Q: The target is a UPAR/Ly6 domain-containing protein from Clupeocephala, possibly a single domain of it.

Target sequence: MRSAACAVVLLLMIYQGEALRCNYCFGKGTTLCTPTSVQTCSPLANACGAVILGSPLNSSFRQCMNMAVCQGYIKTPGAFASCCSTDLCN

Starting minibinder: HVEEEIEELLKYFAKERKRMHKIFDYYIKNGKHPERVKEYLKIFDDFFRDFEKEYSKLKSPEEKLKLLKMLLKQYKFLMVTIKLVLAKQ

Modelled complex:
């Protein structure tokens, strides 16, 4: 009986640590925008990204995104990006 | 109605994955920088692996549809980066 209560507590602790939170912003221009709000990420969005896009888009953003998407930005010529997986790390 | 939307989105992505794998195969064999194309193939496959992992946890059709709509949103971002890399092949 007592070990079942411990298992429930452990499962709740694991569950409570699943939702990633990321800074959010969007801006035009060549300067990375300043966070304006916080996003709670859906399960597929498992990373926080900070991206600067050069010509022709000339924009920047921070948001929840899928890690593979974020890695794609890192490898894209003309884009600067950082990707991380801890709360508010962007 | 929800189940019909789910089926349409799953069919869309199945077609997209087949199409993109043919394109990746072509540029791995014939492109200027096959090693870079291989990196993006891995990124592409990891994207869908993340989806399949989360999708397998879901029981309700409403949750499944919500995840598929998020997949579409993230896929559009992914395709921006892939198209830029492939344009240089």
């Amino acid at each position: 009986m007592r070990s079942a209560a411990c298992a429930v507590v452990l499962l709740l602790m694991i569950y409570q640590g699943e939702a990633l939170r990321c800074n959010y912003c969007f801006g035009k221009g060549t300067t990375l925008c300043t966070p304006t709000s916080v996003q709670t990420c859906s399960p597929l969005a498992n990373a926080c990204g900070a991206v600067i896009l050069g010509s022709p888009l000339n924009s920047s953003f921070r948001q929840c995104m899928n890690m593979a998407v974020c890695q794609g930005y890192i490898k894209t010529p003309g884009a600067f990006a950082s990707c991380c997986s801890t709360d508010l790390c962007n | 109605h929800v189940e019909e939307e789910i089926e349409e989105l799953l069919k869309y992505f199945a077609k997209e994955r087949k199409r993109m794998h043919k394109i990746f195969d072509y540029y791995i064999k014939n492109g200027k920088h096959p090693e870079r194309v291989k990196e993006y193939l891995k990124i592409f496959d990891d994207f869908f692996r993340d989806f399949e992992k989360e999708y397998s946890k879901l029981k309700s059709p409403e949750e499944k549809l919500k995840l598929l709509k998020m997949l579409l949103k993230q896929y559009k971002f992914l395709m921006v980066t892939i198209k830029l890399v492939l344009a240089k092949q």

A: All structures and effects on binding here come from computational prediction, not laboratory measurement.

Q: The first trial is F47→N in the binder. True or false: this swap favors binding.

A: False; it is predicted to disfavor binding heavily. F47, on helix 2, rests against the target's N66 and V69, and with asparagine there the model finds no reliable binding arrangement. A small polar amide probably cannot replace the ring's broad nonpolar surface. The starting design remains the parent, on which the next swap is made.

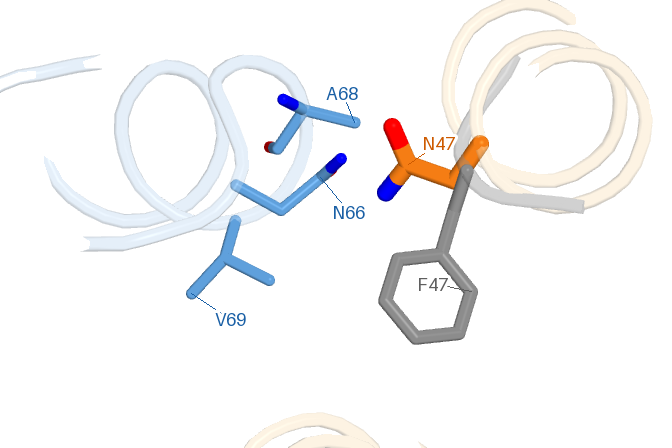
F47→N overlaid on the parent's pose near target N66, A68 and V69, with the old side chain gray, the new one orange and target residues blue. Only one of the repeated predictions is pictured each time, with dashes for its possible hydrogen bonds; the text follows the consensus of the predictions, so the two can differ.

Q: Will R36→E let the binder engage the target more strongly?

A: Yes, much more strongly in the prediction, and this variant becomes the parent. Neither residue at this helix 2 position keeps a steady hold on the target. Elsewhere, binder F77 gains packing against target F61 and Y73, and its backbone hydrogen-bonds to Y73, while binder I43 and D50 lose target Q71 and N46, respectively. The charge reversal may act indirectly, but no contact at position 36 explains it.

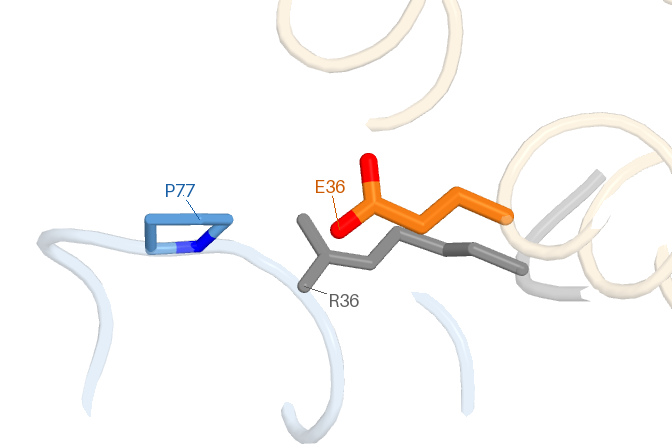
R36→E, shown with target P77.

Q: Would you expect F51→D to destabilise the complex?

A: Yes, the modelled complex is severely destabilised. F51 on helix 2 only grazes target L44, yet the aspartate variant has no dependable placement. The ring may support the binder's own helical packing, where a charge would be costly to bury.

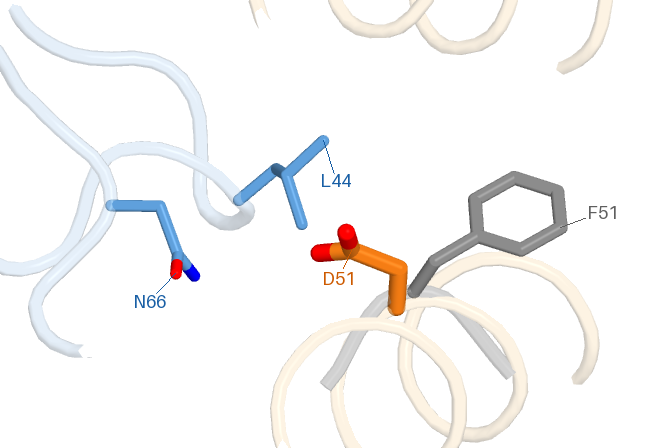
F51→D overlaid on the parent's pose, with target L44 and N66.

Q: In which direction does F51→I push binding?

A: Sharply downward, the model predicts. The light touch on target L44 again gives way to an uncertain pose. Isoleucine is hydrophobic, so that property alone seems insufficient: the position probably needs the size or flat shape of phenylalanine.

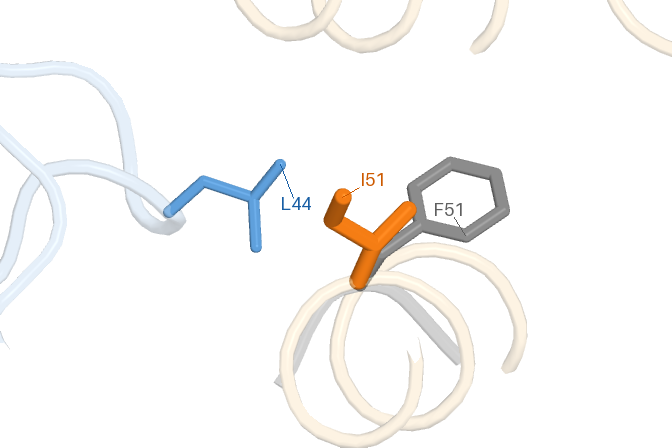
F51→I, shown with target L44.

Q: True or false: relative to the parent, V80→M favors binding.

A: False; predicted binding is far weaker. V80 on helix 3 sits against target Y73, whereas methionine finds no lasting partner. Nearby, binder F77 loses target F61 and Q63 and its backbone hydrogen bond to Y73. Binder I43 and D50 regain target Q71 and N46, but that does not compensate. Compact valine seems to fit here better than a long, flexible chain.

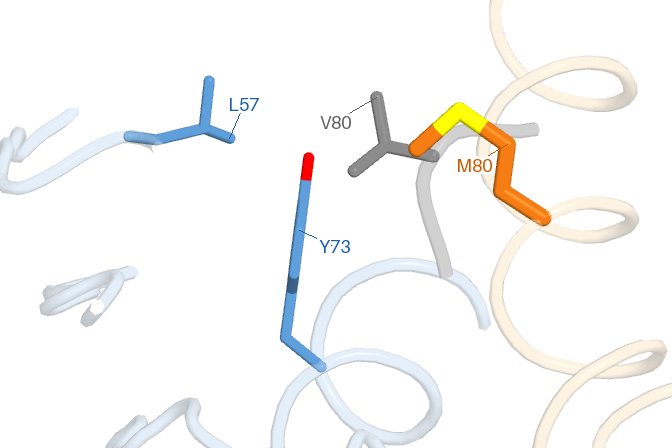
V80→M, shown with target L57 and Y73.

Q: Will Y40→D make the binder hold the target more tightly?

A: No, a much looser hold is predicted. Y40 on helix 2 lies against target G72 and K75, and hydrogen-bonds to the G72 backbone and to both the backbone and side chain of T76. With aspartate, no convincing complex emerges. A short, charged group is plausibly a poor cover for this patch.

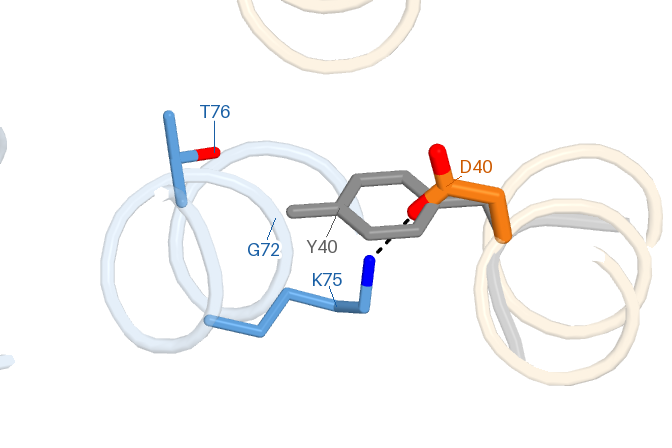
Y40→D, shown with target G72, K75 and T76.

Q: Would you expect L78→F to destabilise the complex?

A: Yes, the predicted loss is large. L78 on helix 3 meets target V69, and phenylalanine reaches A68 as well. Some contacts appear elsewhere too, but binder Y40 loses hydrogen bonds to target G72 and T76, and binder M70 leaves target L44. The bulkier ring may shift the binder, so extra local contact need not mean a better fit.

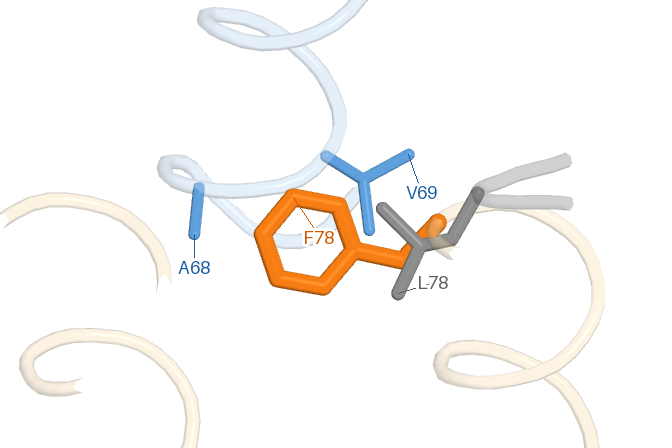
L78→F, shown with target A68 and V69.

Q: Which way does Y40→N move binding?

A: Far downward in the prediction. Asparagine keeps none of tyrosine's contacts with target G72, K75 and T76, and binder F77 stops packing against target Y73. Since asparagine is neutral, charge is unlikely to be aspartate's only problem. Both may be too short and polar.

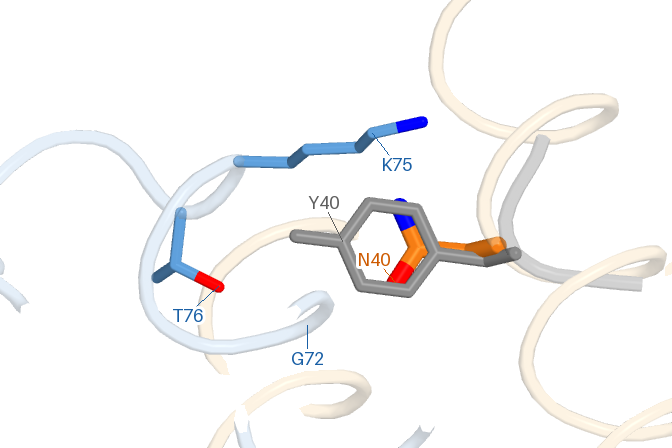
Y40→N, shown with target G72, K75 and T76.

Q: True or false: F47→G favors binding.

A: False; it is expected to disfavor binding greatly. Glycine removes the side chain that covers target N66 and V69, and the binder can no longer be placed with confidence. Glycine also tends to loosen helices, but given the result with asparagine, the missing ring is the likelier shared cause.

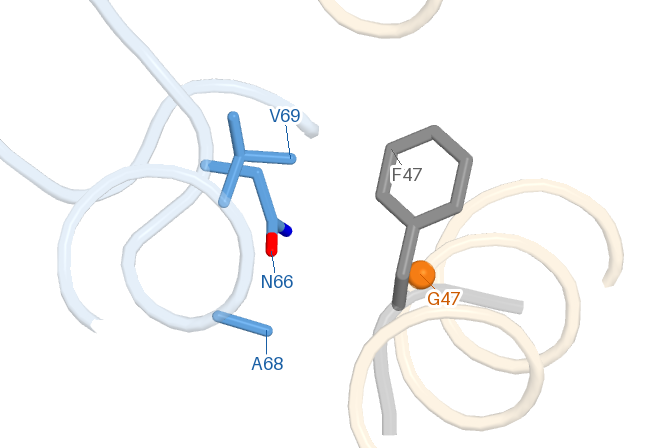
F47→G, shown with target N66, A68 and V69.

Q: Will M70→E let the binder engage more strongly?

A: Yes, the predicted gain is large, and the swap joins E36 in the parent. Like methionine, glutamate at this helix 3 position leans on S42 and L44 in a target loop. Binder E39 actually loses its salt bridge to target K75, and binder K88 its packing against target P77, so the contacts do not explain the gain. Perhaps glutamate suits a partly exposed site, with its carbons against the loop and its charge in water.

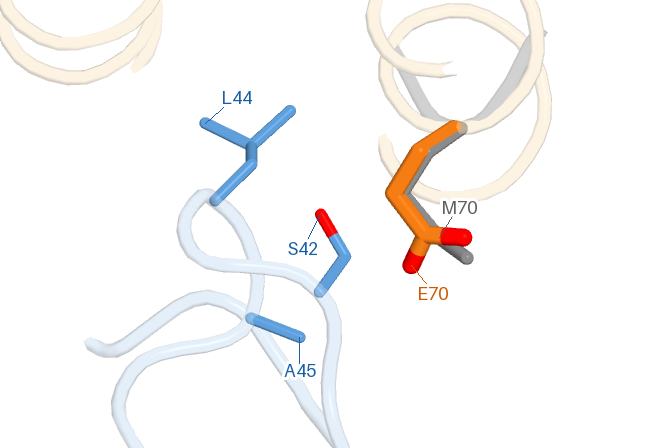
M70→E, shown with target S42, L44 and A45.

Q: Would K88→V make the complex less stable?

A: Yes, far less stable, as modelled. K88, near the end of helix 3, only brushes target P77, and valine makes no persistent contact. Binder E39 and Y40 gain interactions with target K75, but binder F77 loses target F61 and Q63 and its backbone hydrogen bond to Y73. Valine's lower helix propensity or the lost charge might alter how this helix sits.

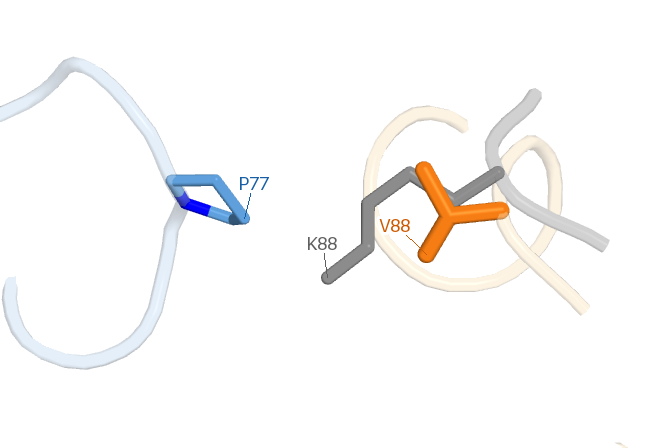
K88→V, shown with target P77.

Q: In which direction does Q74→K push binding?

A: Steeply downward, by prediction. Q74 on helix 3 nestles against target M65 and hydrogen-bonds to the backbone of N66, while the lysine variant has no trustworthy pose. An amide can both donate and accept hydrogen bonds. Lysine only donates, and its charge is probably hard to accommodate here.

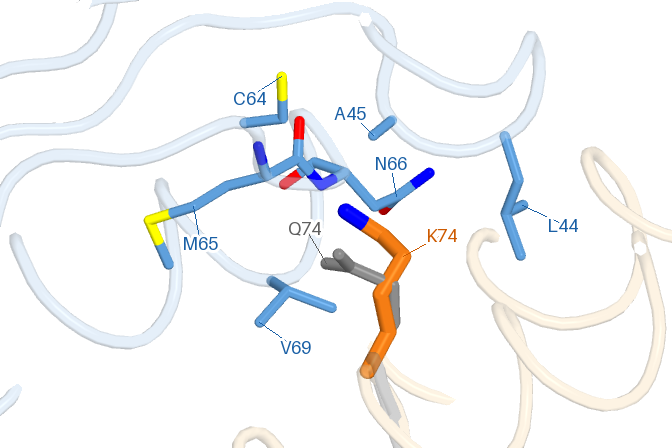
Q74→K overlaid on the parent's pose, with target residues including C64, M65 and N66.

Q: True or false: F77→L favors binding.

A: True; predicted binding improves, and L77 is carried forward with E36 and E70. On helix 3, leucine retains the contacts with target F61 and Q63 and the hydrogen bond from its own backbone to target Y73. It trades packing against Y73 for target M65, and binder F47 now reaches target L44. The smaller hydrophobic side chain may sit more snugly on the target's strand.

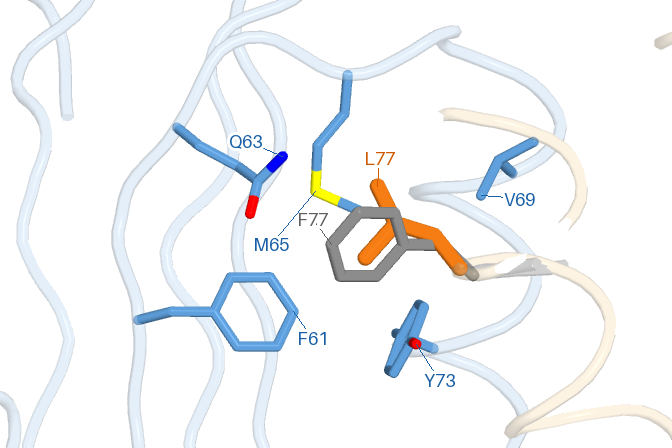
F77→L, shown with target F61, Q63, M65, V69 and Y73.

Q: Will D50→N strengthen the binder's hold?

A: No, it is predicted to weaken it. D50 on helix 2 hydrogen-bonds to target N66, whereas asparagine merely skims L44 and N66. Binder Q74 gains packing against N66, but binder F47 loses L44. Aspartate and asparagine are nearly the same size, which suggests that the charged carboxylate is the better hydrogen-bond partner.

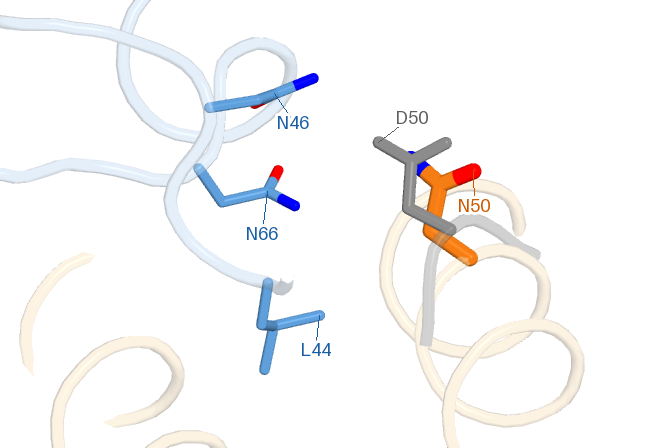
D50→N, shown with target L44, N46 and N66.

Q: Would you expect E70→L to destabilise the complex?

A: Yes, the computed complex is less stable. Leucine still touches target S42 and L44. Binder T81 gains hydrogen bonds to target G72 and T76, and binder K88 meets target P77, while binder F47 loses target L44. These mixed changes give no clear explanation, but glutamate outranks both methionine and leucine, hinting that polarity or negative charge matters here.

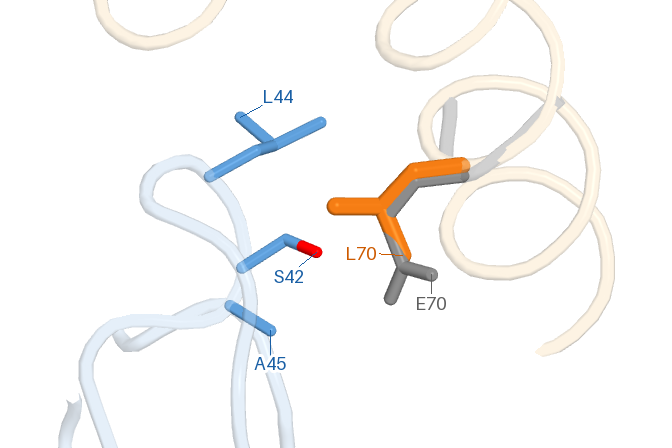
E70→L, shown with target S42, L44 and A45.

Q: Which way does Q74→S push binding?

A: Downward, in the model. In this parent, glutamine hydrogen-bonds to the backbone of target C64 and N66 and lies against M65. Serine makes only glancing contact with target L44 and V69. Binder E70 also loses L44, and binder L77 loses target F61 and Q63. Serine is polar but presumably too short to reach that backbone.

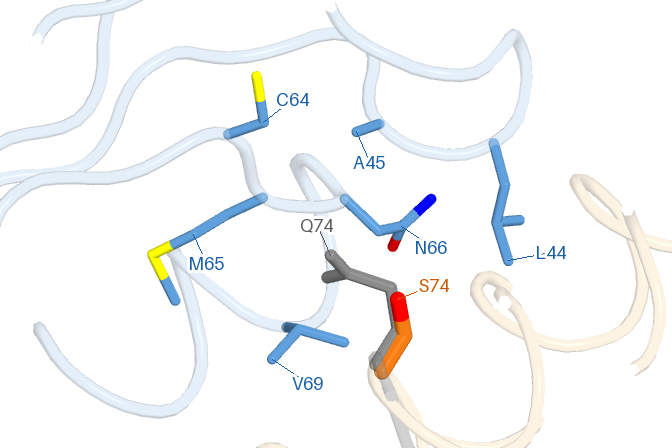
Q74→S, shown with target residues including L44, C64, M65, N66 and V69.

Q: True or false: T81→F favors binding.

A: False; predicted binding is about the same, so the parent keeps threonine. T81 on helix 3 contacts target G72 and Y73, and phenylalanine adds V69 and T76. Binder E39 and Y40 gain polar interactions with target K75, but Y40 loses its contacts with G72 and its bond to the T76 backbone. The gains and losses may cancel.

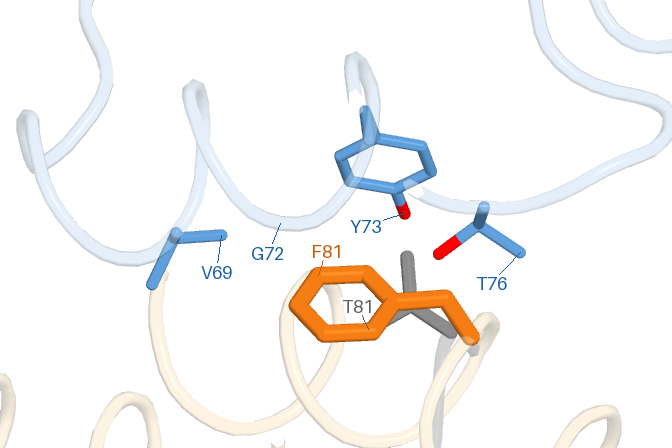
T81→F, shown with target V69, G72, Y73 and T76.

Q: Will Y40→I let the binder engage more strongly?

A: No, about as strongly in the prediction, and tyrosine stays. Isoleucine gives up the hydrogen bonds to target G72 and T76 and the packing against K75, and scarcely reaches G72. Meanwhile, binder I43 picks up G72 and binder K88 meets target P77. Those hydrogen bonds thus look dispensable. Nonpolar bulk may be what aspartate and asparagine lack, although their trials use an earlier parent.

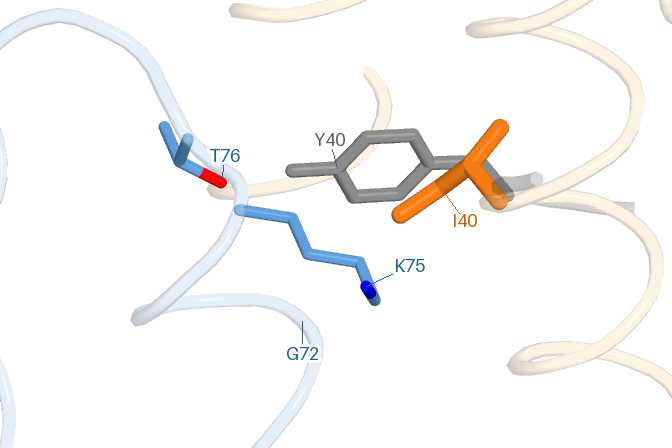
Y40→I, shown with target G72, K75 and T76.

Q: Which design ranks best overall?

A: The one carrying R36→E + M70→E + F77→L. It is predicted to bind far better than the start, with a confidently modelled interface.

Its sequence: HVEEEIEELLKYFAKERKRMHKIFDYYIKNGKHPEEVKEYLKIFDDFFRDFEKEYSKLKSPEEKLKLLKELLKQYKLLMVTIKLVLAKQ

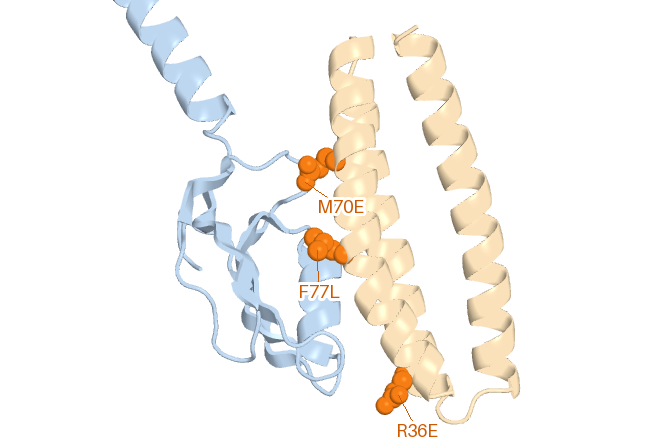
The whole final complex, with the target pale blue, the binder pale orange and side chains that differ from the start as orange spheres.

Q: What does this target want from a binder?

A: The predictions favor two helices that combine fitted hydrophobic side chains with a few polar anchors. On helix 2, that means an aromatic F47 over target L44, N66 and V69, a carboxylate at 50 for target N66, and phenylalanine at 51, perhaps as internal support. Position 40, beside target G72, accepts tyrosine or isoleucine.

On helix 3, they favor glutamine at 74 to reach the backbone of target C64 and N66. Modestly sized hydrophobic residues follow: L77 on target F61, Q63 and M65, L78 on target V69, and V80 on target Y73. Position 81 tolerates threonine or phenylalanine. Glutamate at 36 and 70 and lysine at 88 are also preferred, for reasons the contacts leave open.

The predictions argue against losing the rings at 47 and 51, short polar residues at 40, asparagine at 50, methionine or leucine at 70, lysine or serine at 74, extra bulk at 78 or 80, and valine at 88.